Amino acid replacements in a nanobody modelled against the thioesterase YigI

The target was the medium/long-chain acyl-CoA thioesterase YigI from Flavobacteriia: MTPEKKELIVASFNRSETLKFYNASLVECKTDFISIKIPKQQMMTRKHGMFNGAMIASLVDVSSGYAAVSHYDDDCYVVTVELKVNYLRPALGDYLLSKAYVIKGGKKISTIRTEIFTVDEKTSKETHVATSLVTMMRIK

The starting nanobody, numbered sequentially along its chain, was: QLQLVESGGGLVQAGGSMRLSCAASGSIISDLMGWHRQAPGKQRELVAAILFGLTKYDDSVKGRFTISRDNTKNTVYLQMNSLKVEDTAVYYCAREPSVQKGKIYWGQGTQVTVSS

In silico complex, binder last:
Amino acid sequence: MTPEKKELIVASFNRSETLKFYNASLVECKTDFISIKIPKQQMMTRKHGMFNGAMIASLVDVSSGYAAVSHYDDDCYVVTVELKVNYLRPALGDYLLSKAYVIKGGKKISTIRTEIFTVDEKTSKETHVATSLVTMMRIK
Amino acid sequence: QLQLVESGGGLVQAGGSMRLSCAASGSIISDLMGWHRQAPGKQRELVAAILFGLTKYDDSVKGRFTISRDNTKNTVYLQMNSLKVEDTAVYYCAREPSVQKGKIYWGQGTQVTVSS
Repeated sequence: MTPEKKELIVASFNRSETLKFYNASLVECKTDFISIKIPKQQMMTRKHGMFNGAMIASLVDVSSGYAAVSHYDDDCYVVTVELKVNYLRPALGDYLLSKAYVIKGGKKISTIRTEIFTVDEKTSKETHVATSLVTMMRIK
Repeated sequence: QLQLVESGGGLVQAGGSMRLSCAASGSIISDLMGWHRQAPGKQRELVAAILFGLTKYDDSVKGRFTISRDNTKNTVYLQMNSLKVEDTAVYYCAREPSVQKGKIYWGQGTQVTVSS
């Protein structure tokens, strides 16, 4: 990844009100790999102590979008064509961690595998809570 | 371009209530929607935000303000109760579409003035 491309992604990440809403941080930013952390907030832990499934899907979408953008050297935008999430285990833990991998980046269409984990801060133990396959389309 | 139209501002006495509305062009169901405010001589600050079923509030308005959305009307509301003079500001609707990360669309603002 060129330094210029990384600056574009980081600037976009820092401007996002959605990512601020989540208190998200960019853990890893490489060509074809994005990792995002979301800490548990009080609004997320009321009765069950679990991260909400819609929120997990939102993290899948955002992480996959940045992974798709990371495949190209220029300034581009992508849209989600298809997103499928399988929830594997209860999302219990101190934070969510996404790992989004570009499987194939074409001229228009890219396929992303995104894995979601919860992490226990005390033990650093990762629990695999969701797996997903995402289709992104470049529109610029 | 996406359009956001705020309404409902005006003059209200301290302790009173007011409801702001923000009508959006197109579906908002997957977008981060929020209200920000800017008092004279101060920076614009987040007041409240909503994404799916989750809401988040600035500490200064918790328990007094409620953000909500009507996805069938593509409209976001801010119910403001127990208003204080310090709530006086221009209130702006904000929208971040899910498809354009880091792109924030702003309304033109609506004035809220709270008199003692």

All structures were computed, and each effect was judged by a structure prediction model's score for the interface, with nothing measured in the laboratory.

The first mutant, F52S/G102V, ranked level with the starting design, which remained the current lead. In CDR2, F52 had only grazed target A54 and S58, and serine made no persistent contact. In CDR3, valine packed against target Y77, whereas glycine had lain loosely beside target S12, R15 and S16.

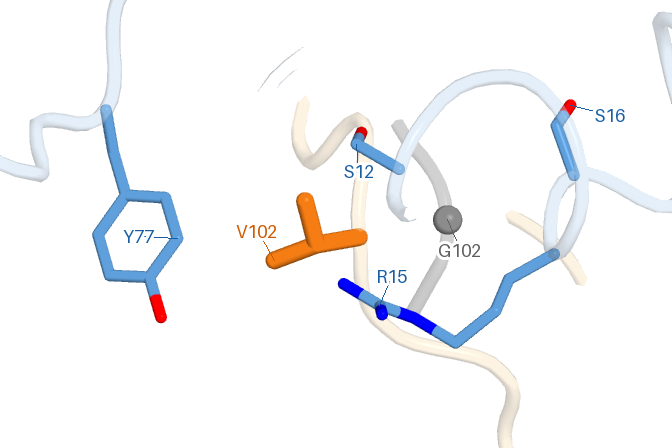
G102V with target S12, R15, S16 and Y77, showing the old side chain in gray, the new one in orange and target residues in blue. These views use one predicted model apiece and draw its polar contacts as dashes; the text goes by what most predictions agree on, which may be fewer bonds.

With E96H in CDR3, predicted affinity was much lower. Glutamate had hydrogen-bonded to target S16 and T18 and to the backbone of E17 and T18, whereas histidine merely rested against E17. The pose shifted, and binder K56 lost its bonds to target Q41 and the K20 backbone. An imidazole ring apparently could not stand in for the carboxylate.

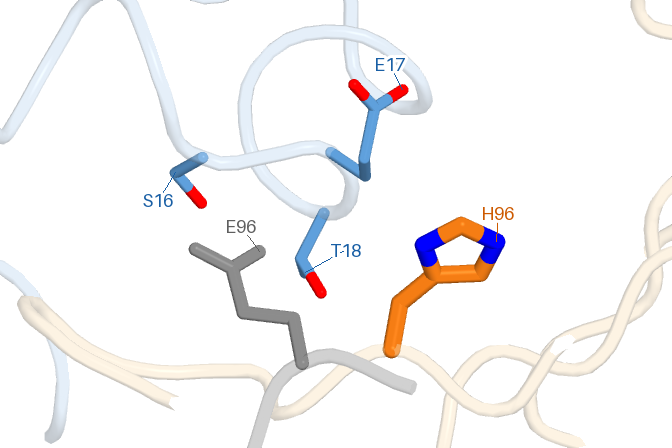
E96H beside target S16, E17 and T18.

L54F/E96Q/G102E, spanning CDR2 and CDR3, came out far behind in the prediction. F54 added packing against target M44 and N52, and E102 gained a hydrogen bond to target S12 and a salt bridge to R15. Q96 kept most of glutamate's contacts but lost the charge and the bond to target S16. That loss may have outweighed the gains, although no replacement was isolated.

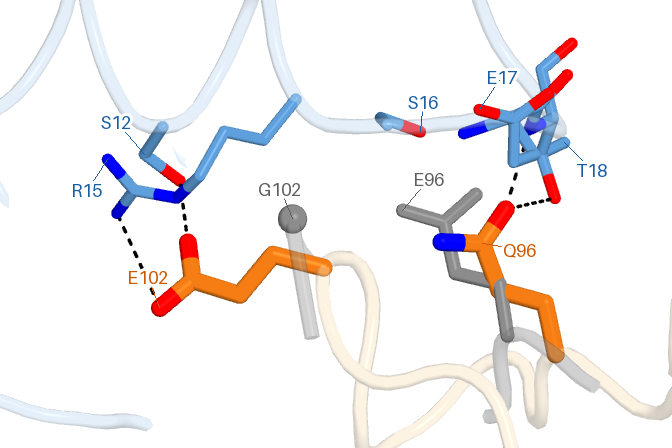
E96Q and G102E with target S12, R15, S16, E17 and T18.

The CDR3 replacement V99I left predicted affinity essentially unchanged and was not kept. Valine had packed against target V79, while the longer isoleucine only brushed Y77, V78 and V79, suggesting that little depended on this contact.

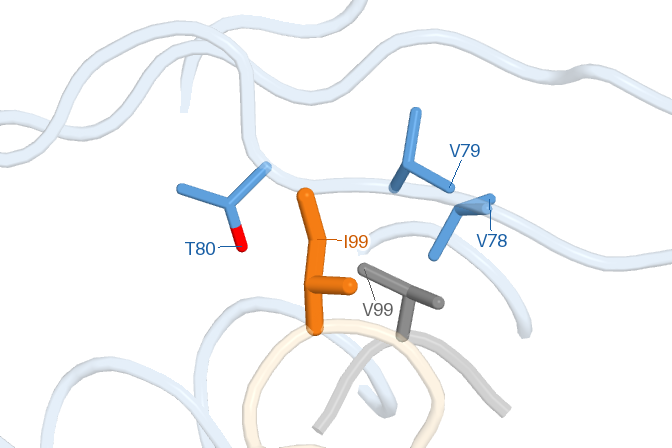
V99I near target V78, V79 and T80.

Q100H/G102P, also in CDR3, improved the modelled interface and became the current lead. H100 packed against target V78, where glutamine had held no stable contact, and P102 settled onto target S12, R15 and S16, which glycine had only skimmed. The pose shifted, bringing binder V99 against target T18 and V62. Proline may have stiffened the loop in a useful shape, but either replacement could have supplied the gain.

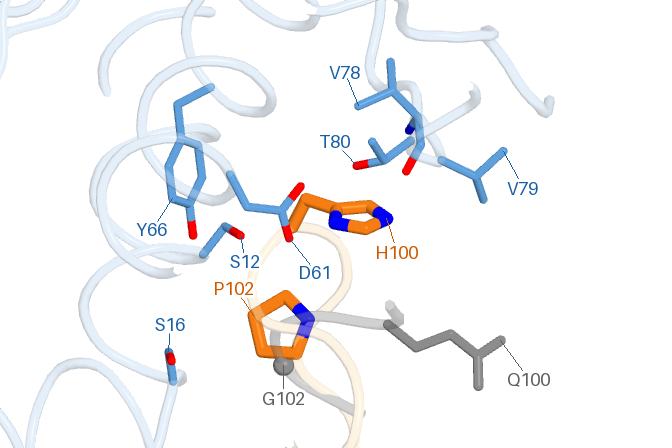
Q100H/G102P, with the old binder laid onto the new pose, among target S12, S16, D61, Y66, V78, V79 and T80.

I50W in CDR2 was comparable to the current lead by the score and was set aside. Both side chains made only glancing contact with target F21, so the large indole added no real packing.

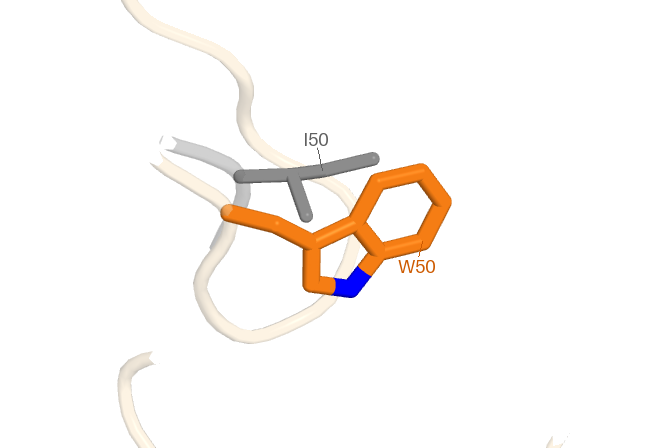
I50W, with no target residue near enough to be drawn.

E96D lowered predicted affinity. Aspartate kept the packing and backbone hydrogen bond at target E17 but lost the bonds to S16 and T18. Because the charge was preserved, the likely cause was reach: a side chain shorter by one methylene could not position its carboxylate to serve the whole site.

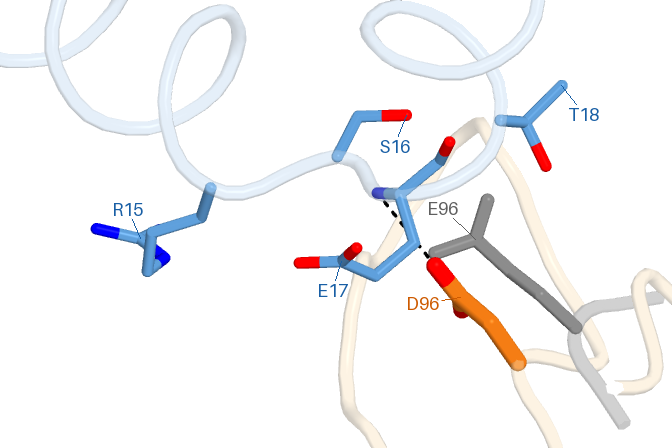
E96D beside target R15, S16, E17 and T18.

The CDR2 mutant T55M came out even with the current lead and was not adopted. Threonine had lightly touched target F21 and M43, and methionine was similarly peripheral beside M43 and R46.

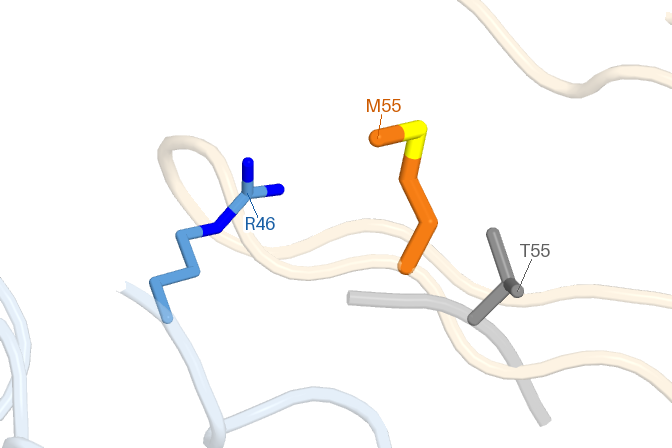
T55M near target R46.

With E96Y, the modelled interface deteriorated sharply. The mutant could not be placed reliably on the target, so its contacts could not be interpreted. A bulky, neutral ring presumably could not reproduce glutamate's hydrogen bonds to target S16, E17 and T18.

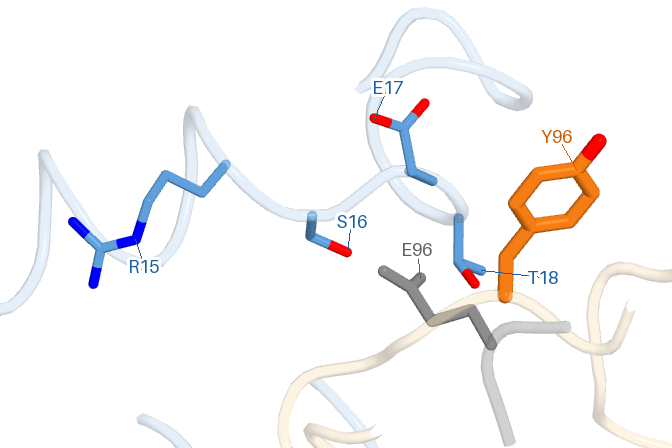
E96Y with target R15, S16, E17 and T18.

L54M in CDR2 gave higher predicted affinity and was carried forward. Leucine in the current lead had packed against target F21, M43 and M44, and methionine kept these contacts while also reaching M55. Its flexible, unbranched chain probably fitted this methionine-rich hydrophobic patch more closely.

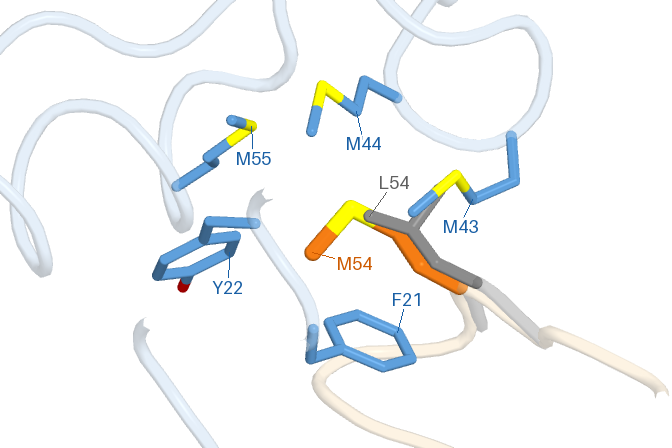
L54M among target F21, Y22, M43, M44 and M55.

L32N/L51Y, in CDR1 and CDR2 respectively, was far inferior by the score. L32 had packed against target E17 and F21, whereas the polar asparagine lay against T18 instead. Y51 kept leucine's contacts with target F21 and Y22 and added T18 and S58. Binder K56 also lost its hydrogen bond to target Q41 and its packing against M43. Reduced hydrophobic cover on F21 was a plausible cause, though this mutant alone could not separate the replacements.

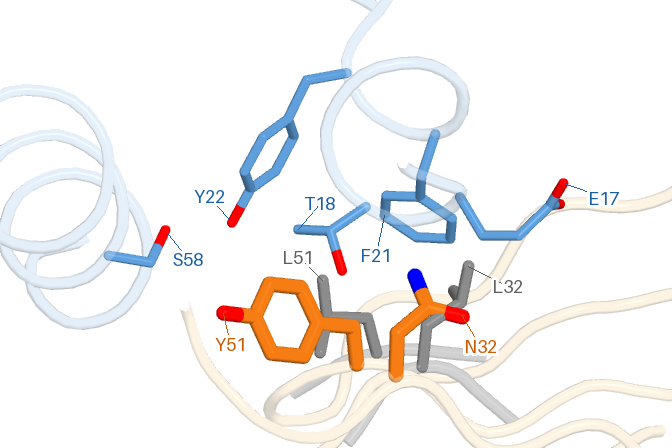
L32N/L51Y with target E17, T18, F21, Y22 and S58.

K101P in CDR3 came out ahead in the prediction and became the current lead. Lysine had packed against target Y77, while proline engaged Y66 and V69 as well. Nearby, binder S98 gained a hydrogen bond to target D61, and binder V99 and H100 gained packing against target Y77 and V62 respectively, although P102 left target S12. The compact ring seemed both to suit this largely hydrophobic surface and to reseat the surrounding loop.

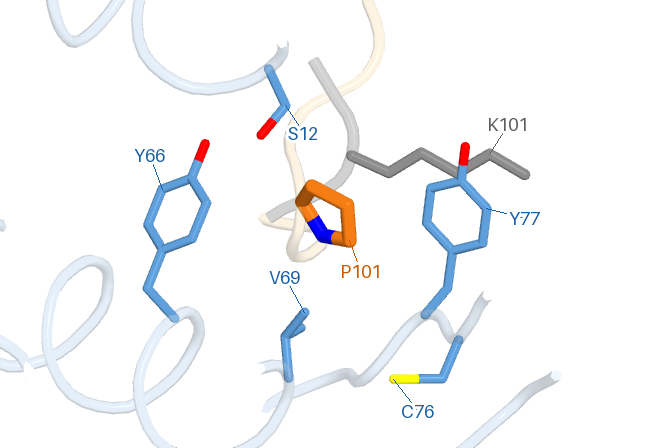
K101P among target S12, Y66, V69, C76 and Y77.

L51Y alone made no appreciable difference to predicted affinity, and leucine was retained. Tyrosine again added target T18 and S58 to the contacts with F21 and Y22, without evident benefit. Its tolerance here pointed to L32N as the main liability in the earlier pair, although the current lead had since acquired P101.

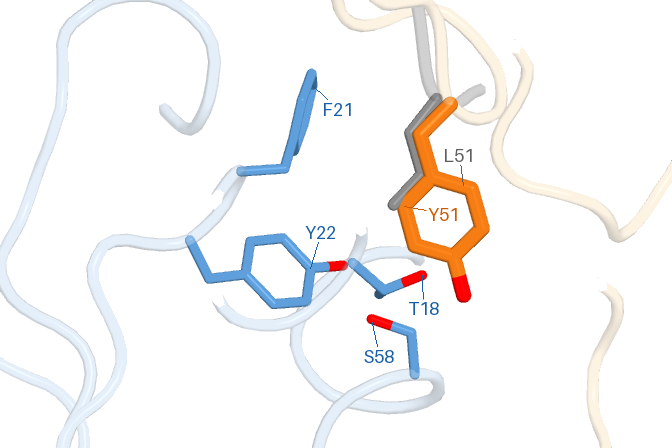
L51Y beside target T18, F21, Y22 and S58.

D31S in CDR1 was neutral by the score and was not kept. Neither aspartate nor serine held a lasting contact with the target.

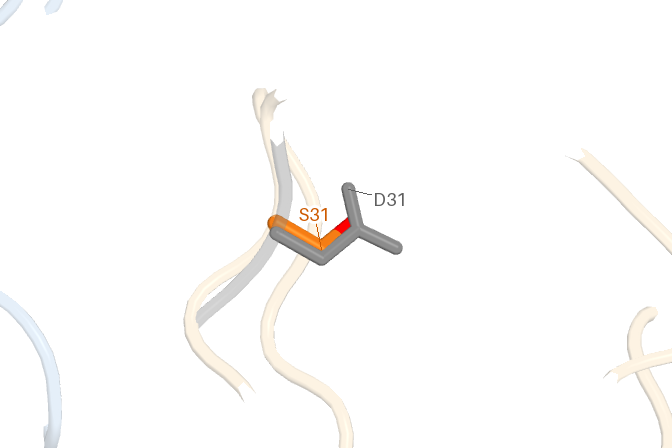
D31S, with no target residue close enough to appear.

M54L/H100F ranked alongside the current lead, which stayed in place. Returning to leucine gave up target M44 and M55. H100 had by now formed hydrogen bonds to target D61, and phenylalanine lost these and the M136 contact. It kept the packing against target D61, V62, G65 and V78 and the main-chain hydrogen bond to V78. The contacts did not explain why these losses carried no net cost, though F100 may have offset the reversal at position 54.

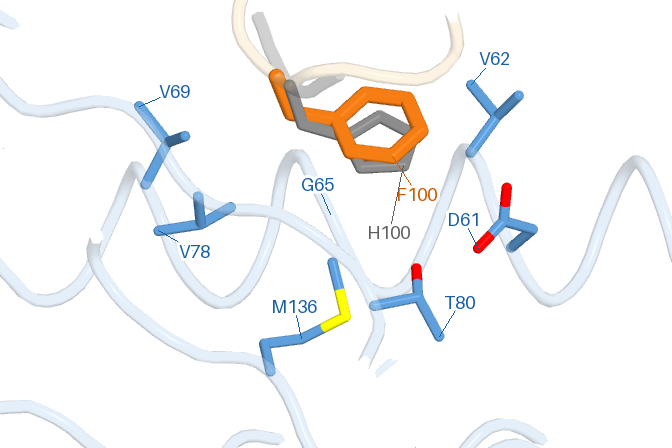
H100F among target D61, V62, G65, V69, V78, T80 and M136.

E96S fell far behind in the prediction. Serine scarcely reached target E17 and T18, glutamate's hydrogen bonds disappeared, and binder V99 lost its packing against target Y77. Taken with the other replacements at position 96, this suggested that the site needed both glutamate's length and its carboxylate.

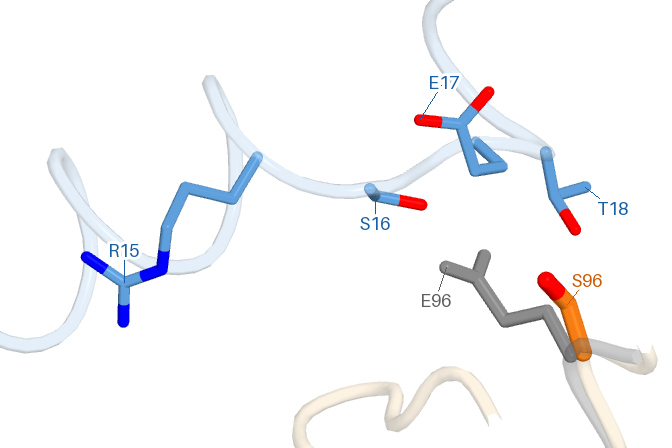
E96S beside target R15, S16, E17 and T18.

F52L/H100F/K103R was superior by the score and became the current lead. In CDR2, L52 packed against target A54, where phenylalanine had lain against S58. In CDR3, F100 again gave up histidine's bonds to target D61 while keeping most of its packing, and R103 reached target Y77, whereas lysine had made no consistent contact. Binder S98 lost its bond to target D61, and P101 its contact with target Y66. Arginine's flat guanidinium group often packs well against aromatic rings and may have helped, but the gain could be assigned only to the combination.

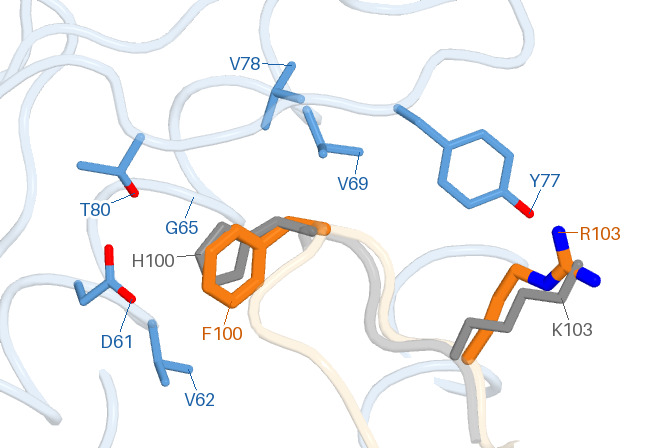
H100F and K103R with target D61, V62, G65, V69, Y77, V78 and T80.

This mutant was the best design overall, carrying F52L/L54M/Q100F/K101P/G102P/K103R relative to the start. Its predicted affinity was much higher than that of the starting nanobody, and its interface was modelled with confidence. Its sequence was: QLQLVESGGGLVQAGGSMRLSCAASGSIISDLMGWHRQAPGKQRELVAAILLGMTKYDDSVKGRFTISRDNTKNTVYLQMNSLKVEDTAVYYCAREPSVFPPRIYWGQGTQVTVSS

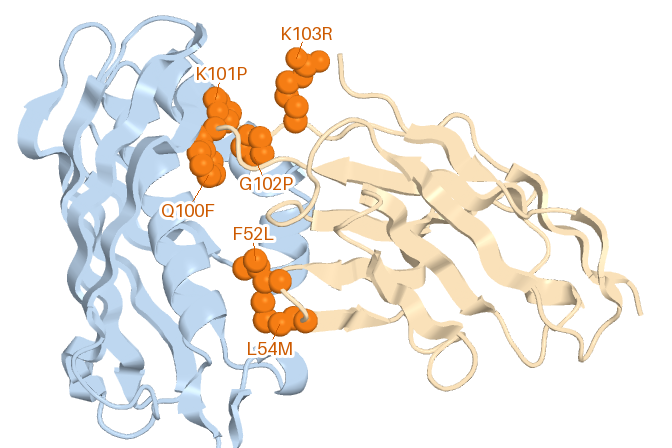
The whole final complex, with the target in pale blue, the binder in pale orange and side chains that differ from the start as orange spheres.

The predictions most clearly favored glutamate at binder position 96, hydrogen-bonded to target S16, E17 and T18. They also favored hydrophobic cover around target F21, supplied by binder L32, A49, L51 and M54. Tyrosine was tolerated at position 51, and methionine at 54 extended across target M43, M44 and M55. Binder K56 hydrogen-bonded to target N23, Q41 and the F21 backbone, but was never replaced.

Along CDR3, the favored combination was an aromatic ring at position 100 against target V62, G65 and V78, prolines at 101 and 102 against the surface formed by target Y66, V69 and Y77, and arginine at 103 against Y77. Of these, only P101 was shown to help on its own. Replacements at positions 31, 50, 55 and 99 offered no predicted gain, and added contacts did not reliably bring one. The predictions argued against shortening or neutralizing E96 and, less directly, against placing a polar side chain at position 32.